The target is a SAM-dependent methyltransferase from Peptoniphilaceae, possibly just one domain of it, and the binder is a nanobody.

Target sequence: MDYQIYFIPTPIGNLEDMTIRAINTLKKVDIIACEDTRESKKLLDYYEINKPLTSYHKFNETSKSIEIIENVKEGKTYGVITDQGMPGISDPGHILIKQCIEENVSYTILPT

Starting nanobody: EVQLVESGGGLVQAGGSLRLSCVASGITISTRAMAWYRQPPGNERDWVATIYKGKTHYADSVKGRFTVSRDNAKNTLYLQMNSLEPEDTATYYCWDDDAEIWGQGTLVTVSS

Computed backbone of the complex, before any changes:
Amino acid sequence: MDYQIYFIPTPIGNLEDMTIRAINTLKKVDIIACEDTRESKKLLDYYEINKPLTSYHKFNETSKSIEIIENVKEGKTYGVITDQGMPGISDPGHILIKQCIEENVSYTILPT
Amino acid sequence: EVQLVESGGGLVQAGGSLRLSCVASGITISTRAMAWYRQPPGNERDWVATIYKGKTHYADSVKGRFTVSRDNAKNTLYLQMNSLEPEDTATYYCWDDDAEIWGQGTLVTVSS
């Protein structure tokens, strides 16, 4: 894996439109962060992606970002599924990206 | 069933101290990212502190004054608040990143 964190934008809650690259990336990461783990699990199972899920959303974003950063420093890789419908406004990925920069954690944003 | 019960809030004069407690049941807090948040009157809930894997993290507004800790034998999270200021007036909440459960909160009022 070339990066510690892979951001995977999706159309507004529609995981059915994920690219082949996004699916293959999610199959290789250690843990997947998403806004709603129960809803995401249904579609991730459809793609045969069997990875631990953790929630990442507006209400937990600061504390969860700390957890993610500490785990990647210990050698874990994360896929973070984000909502691309309103990027940069109320986007929980913004806090995590800021912490990646501050903590020198490598990340990339996959094309849609 | 996971439950988080905060206690220890009250009225205190500026410059004073309080110690908040959060008793957890249904989870073992020693292996989890545990956090304190606060909601000032009429405002959004703000992150205060997180403890994870023996490391502690603090919001800039509380650094040097607040200390988060835990007692694994009692399954209890603590927030020691020193040098309290009127701006610290808020309802304080315990948070578990994985269970996504808020406690009922404990009110801290700091008078001038």

The site centres on a glutamate-rich helix running from the target's Glu61 to Glu74, with a neighbouring loop and strand. Numbering is sequential along each chain, not by an antibody convention. All structures and effects on binding here are computed, and none is measured.

## Step 1: CDR1 and CDR2

What does A33S/A35P/Y52F/K55H do to the starting design? Predicted affinity decreases. Phe52 keeps tyrosine's packing but has no hydroxyl to hydrogen-bond with the target's Asn71, and His55 touches Glu70 without lysine's salt bridge. Contacts at binder positions 33 and 35 are unchanged. The binder's Asp97 also trades the target's Ser63 for a salt bridge with Lys64. The lost polar bonds are plausible causes.

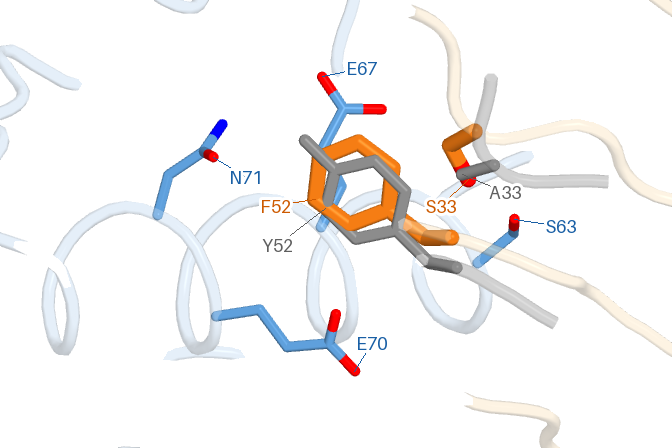
Y52F and A33S near target Ser63, Glu67, Glu70 and Asn71, with old side chains gray, new ones orange and target residues blue. Dashes in these pictures mark polar contacts in a single prediction; a bond that most other predictions lack is treated as absent in the text.

## Step 2: Positions 33 and 53

How does A33L/K53R fare? It is expected to reduce affinity sharply, and no reliable binding arrangement emerges. The binder's Ala33 sits against the target's Glu67, where leucine may not fit. Arginine keeps the charge with which Lys53 pairs with the target's Glu74, so crowding at 33 is the likelier explanation.

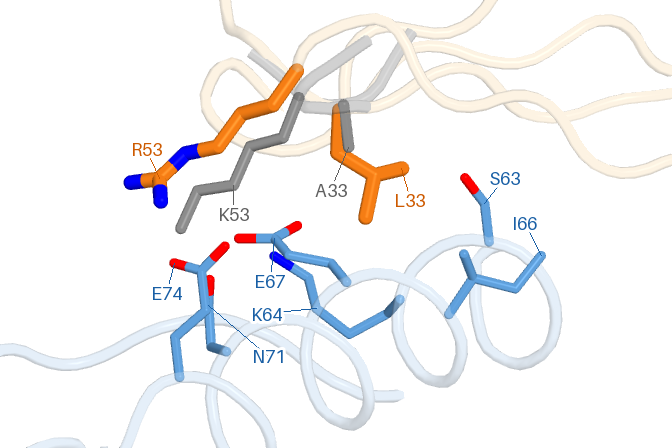
K53R and A33L laid onto the earlier design's pose, near target Glu67, Asn71 and Glu74.

## Step 3: Within CDR2

What follows from T50V/Y52S? Predicted affinity drops steeply, with the binder's placement uncertain. Valine resembles Thr50 in shape but cannot make its hydrogen bond to the target's Ser63. Serine is probably too short to replace Tyr52 across the target's Glu67, Glu70 and Asn71.

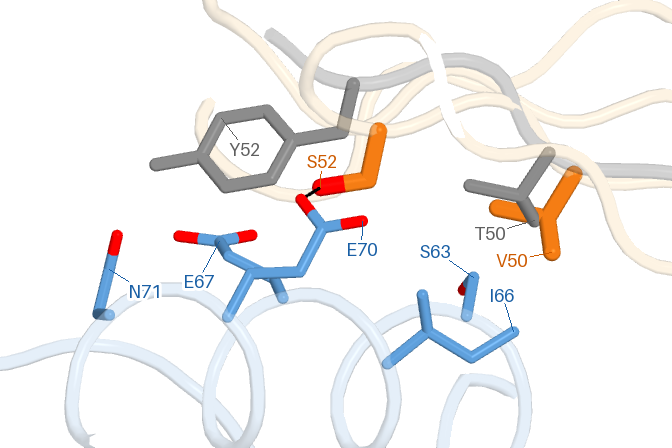
Y52S and T50V near target Ser63, Ile66, Glu67, Glu70 and Asn71.

## Step 4: Positions 52 and 98

And Y52D/D98G? A large decrease in affinity is predicted, without a dependable model of the complex. Aspartate at 52 would put negative charge beside the target's Glu67 and Glu70, while glycine in CDR3 gives up Asp98's salt bridge with the target's Lys64.

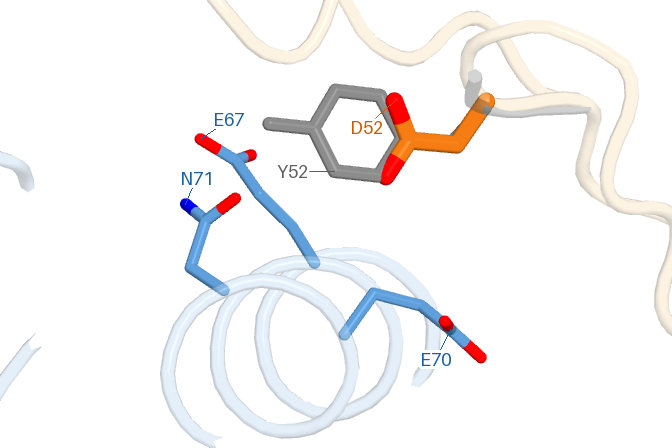
Y52D laid onto the earlier design's pose, near target Glu67, Glu70 and Asn71.

## Step 5: Charges in two loops

Where does Y52D/K55E/D98F/E100N lead? Predicted affinity falls heavily, and the binding geometry is unresolved. Reversing the charge of the binder's Lys55 would turn attraction to the target's Glu70 into repulsion, which Asp52 could compound. Phe98 also cannot pair with the target's Lys64.

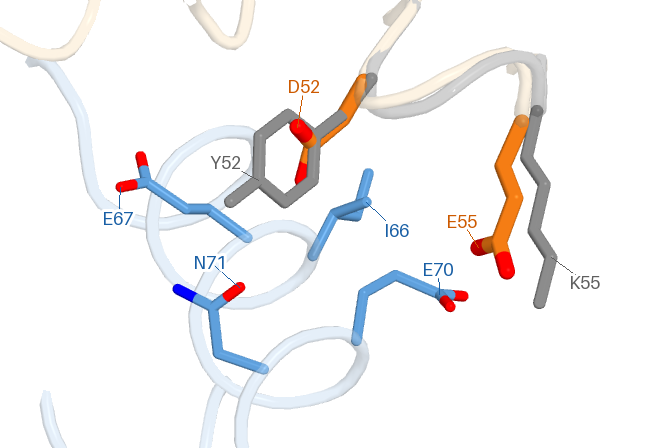
Y52D and K55E laid onto the earlier design's pose, near target Glu67, Glu70 and Asn71.

## Step 6: CDR1 and CDR3

What about A33F/W95F/D98S/E100K? These changes are expected to reduce affinity greatly and yield no trustworthy complex. Phe33 may crowd the target's Glu67. The others alter CDR3 residues that touch the target's Asn60, Lys64, Ser55 and His57, so the cause cannot be isolated.

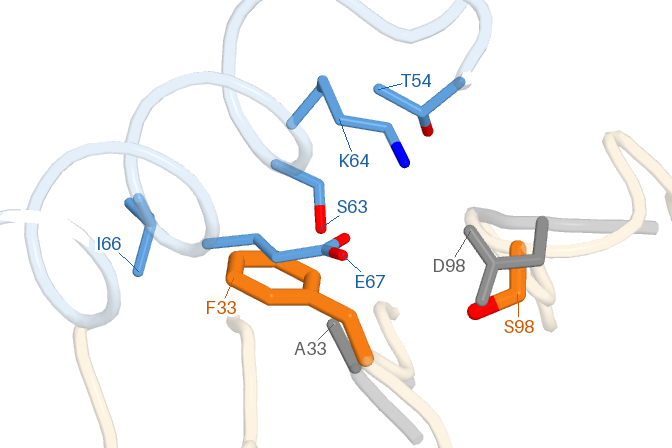
A33F and D98S laid onto the earlier design's pose, near target Thr54, Lys64 and Glu67.

## Step 7: Across the loops

How does A33S/T50A/D98E/E100T compare? Predicted affinity is far lower, and the binder has no clear placement. Ala50 lacks the hydroxyl that bonds to the target's Ser63, but the old contacts do not explain so large a loss from such modest changes.

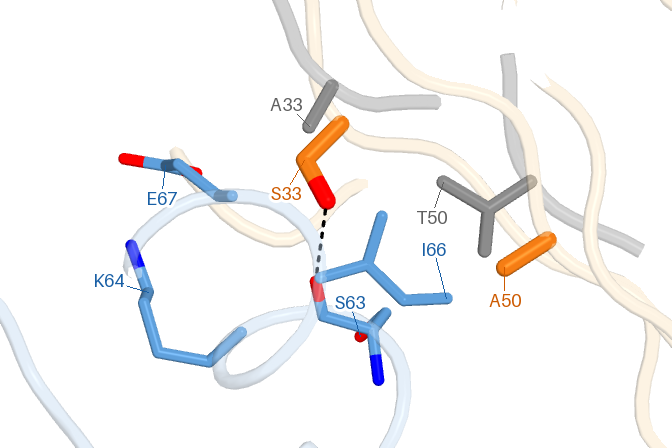
T50A and A33S near target Ser63, Lys64, Ile66 and Glu67.

## Step 8: Rings and acids

What happens with A33P/H57Y/D97N/E100D? Predicted affinity increases, making this the best design so far, and all four changes carry forward. The binder's Asp97 lies close to the target's like-charged Glu67. Neutral Asn97 hydrogen-bonds to that glutamate instead, while still holding Ser63 and Lys64.

In CDR2, Tyr57 keeps histidine's contact with the target's Ile66 and adds packing and a hydrogen bond at Glu70. Pro33 and Asp100 largely preserve their predecessors' contacts. Relieved repulsion and wider packing may both contribute.

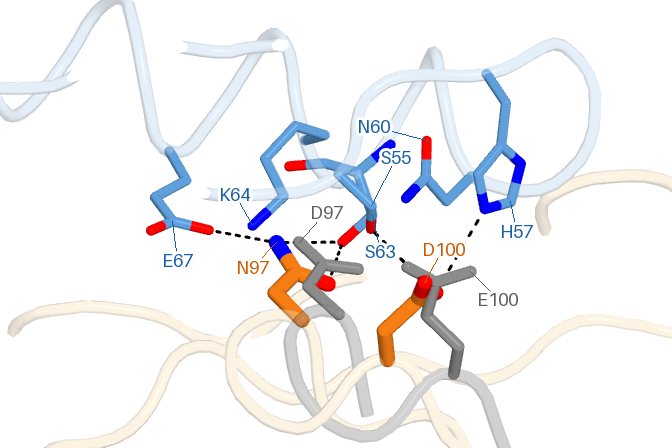
D97N and E100D near target Ser55, His57, Ser63, Lys64 and Glu67.

## Step 9: Positions 50 and 100

What does T50S/D100Y do to this design? Predicted affinity stays about the same, so neither change is kept. Ser50 only grazes the target's Ser63 and Ile66, while the framework's Tyr37 gains a hydrogen bond to Ser63. Tyr100 exchanges hydrogen bonds with the target's Ser55 and His57 for one with Thr54. Gains and losses may cancel.

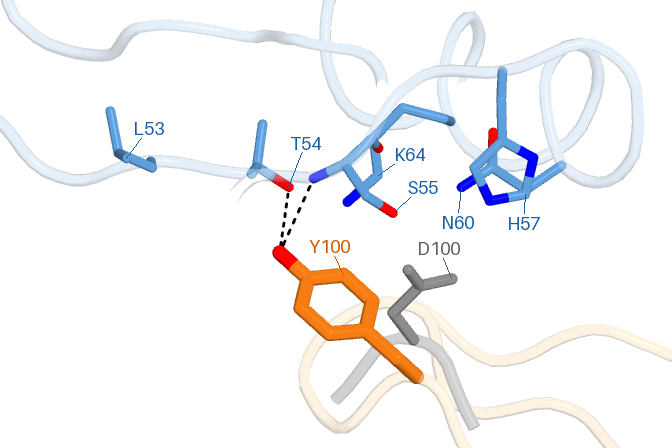
D100Y near target Thr54, Ser55 and His57.

## Step 10: CDR1 through CDR3

How does P33G/Y52F/A99L/D100E turn out? It is expected to reduce affinity. Gly33 scarcely reaches the target's Glu67, Phe52 loses the hydrogen bond to Asn71, and the binder's Tyr37 lets go of Ser63. Leu99 makes no lasting contact and Glu100 keeps its hydrogen bonds, suggesting that the loss arises along the helix.

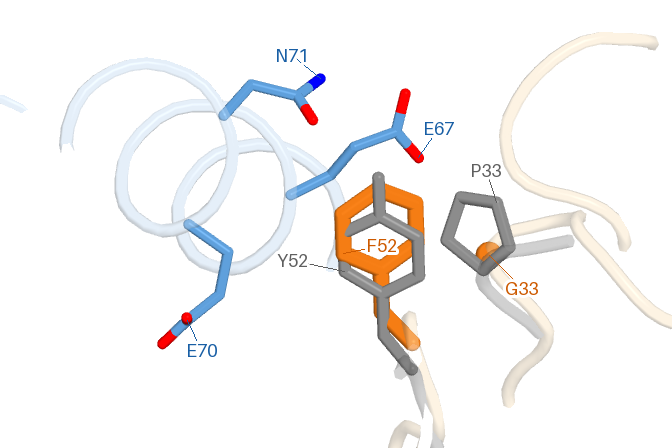
Y52F and P33G near target Glu67, Glu70 and Asn71.

## Step 11: Mostly CDR2

What comes of Y52L/K53R/Y57H/D100N? Predicted affinity decreases. Leu52 touches only the target's Glu70, and the binder's His57 lacks tyrosine's hydrogen bond to that residue. Arg53 retains the bonds to the target's Asn71 and Glu74, and Asn100 swaps the target's His57 for Asn60. Reduced coverage of the helix is a plausible cause.

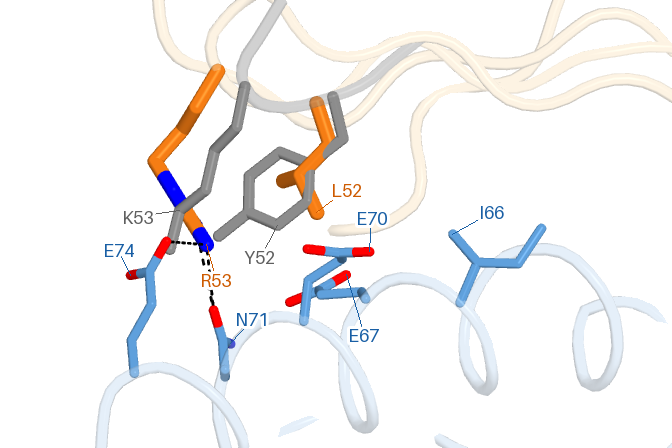
Y52L and K53R near target Glu67, Glu70, Asn71 and Glu74.

## Step 12: Two methionines

What about A35Q/T50M/Y52M/D98T? A large loss of affinity is predicted. The methionines still touch the helix but lose the hydrogen bonds to the target's Ser63 and Asn71. Gln35 bonds to Ser63, and Thr98 removes a negative charge near Glu67. However, the binder's Pro33 loses Glu67 and its Tyr37 moves from Ser63 to Phe59, suggesting a shifted fit.

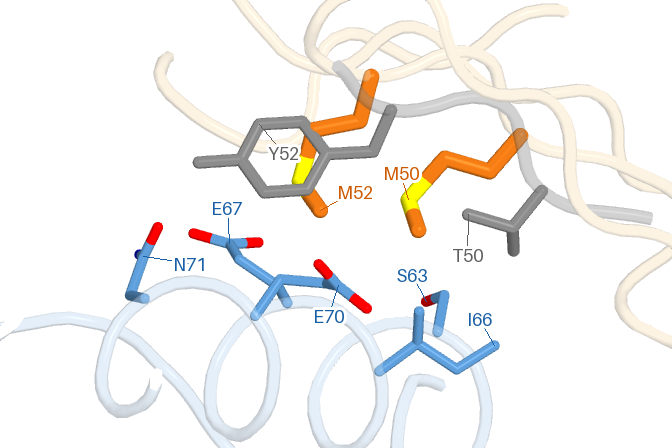
Y52M and T50M near target Ser63, Ile66, Glu67, Glu70 and Asn71.

## Step 13: Size and charge

What follows from P33L/K53R/K55E/N97D? Predicted affinity plunges, and no convincing complex forms in the model. The binder's Glu55 and Asp97 would face the target's like-charged Glu70 and Glu67, and Leu33 may add crowding.

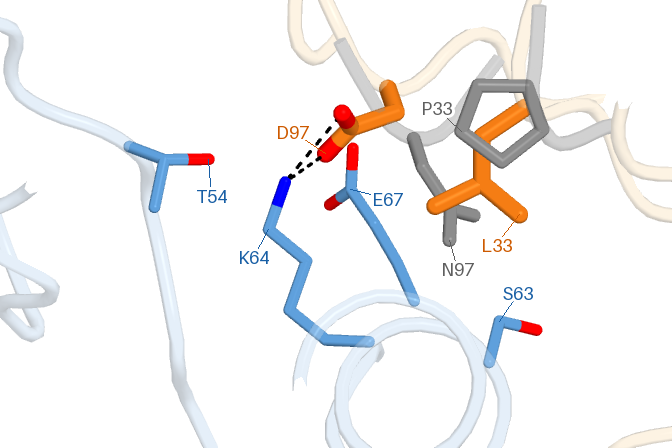
N97D and P33L near target Ser63, Lys64 and Glu67.

## Step 14: Mostly CDR3

How does Y52K/W95F/N97H/D98T fare? It is expected to reduce affinity severely, though the binder's position is uncertain. Lysine's charge suits the acidic helix, but it lacks Tyr52's broad ring. Histidine may not reproduce Asn97's hydrogen bonds, and Phe95 offers the target's Asn60 less surface.

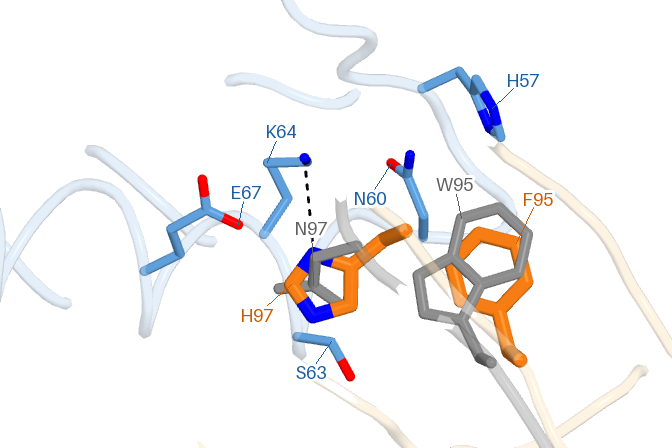
N97H and W95F near target Asn60, Ser63, Lys64 and Glu67.

## Step 15: Around target Glu67

What does P33D/N97L do? Predicted affinity decreases markedly. Asp33 loses proline's contact with the target's Glu67, perhaps through repulsion. Nonpolar Leu97 touches Ser63 but loses all of asparagine's hydrogen bonds. The binder's Tyr52 also stops packing against Asn71, although Tyr37 gains a bond to Ser63.

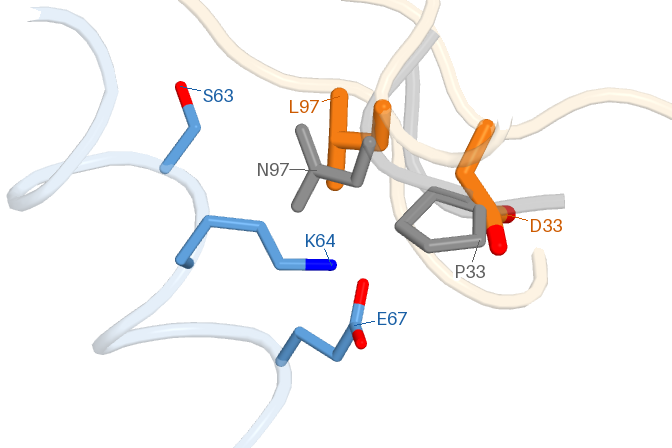
N97L and P33D near target Ser63, Lys64 and Glu67.

## Step 16: Positions 57 and 100

And Y57W/D100T? The pair is expected to enhance affinity, and both changes are kept. Trp57 lies against the target's Ile66 and Glu70 without tyrosine's hydrogen bond, while Thr100 makes no persistent contact. The lost bonds do not explain a gain. Tryptophan's larger ring may cover the helix better, or removing an acid may help near this acidic site.

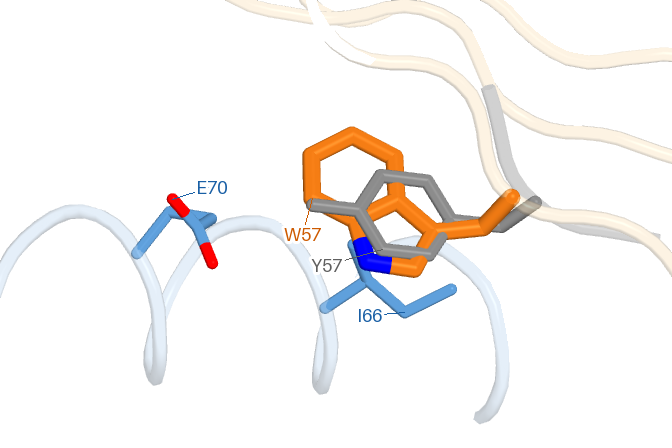
Y57W near target Ile66 and Glu70.

## What the target wants

The best design overall comes from step 16 and carries A33P/H57W/D97N/E100T relative to the start. Its predicted affinity is much higher than the starting design's, with moderate confidence in the modelled interface.

Final nanobody: EVQLVESGGGLVQAGGSLRLSCVASGITISTRPMAWYRQPPGNERDWVATIYKGKTWYADSVKGRFTVSRDNAKNTLYLQMNSLEPEDTATYYCWDNDATIWGQGTLVTVSS

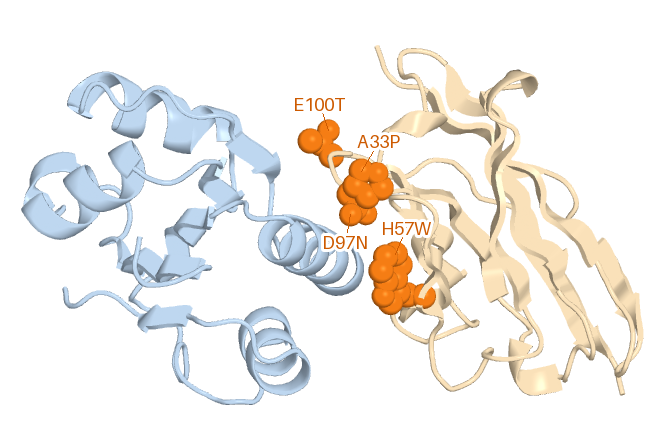
The whole final complex, with the target pale blue, the binder pale orange and side chains that differ from the start as orange spheres.

Because changes always come in groups, preferences at single positions are inferences. In CDR2, the predictions favor Tyr52, whose ring spans the target's Glu67, Glu70 and Asn71 and whose hydroxyl bonds to Asn71. They also favor positive charges at binder positions 53 and 55, facing Glu74 and Glu70, and a large aromatic at 57, over Ile66 and Glu70.

Near the target's Ser63 and Glu67, they favor a small hydroxyl-bearing residue at binder position 50, compact proline at 33 and neutral, hydrogen-bonding asparagine at 97. The binder's Tyr37, Trp47 and Trp95 supply further packing, and Asp98 pairs with the target's Lys64. Position 100 tolerates varied side chains and needs no direct contact.

The predictions argue against replacing Tyr52, putting bulky residues at 33, removing the hydroxyl at 50, or placing acids at binder positions 33, 52, 55 and 97, where they face the helix's glutamates.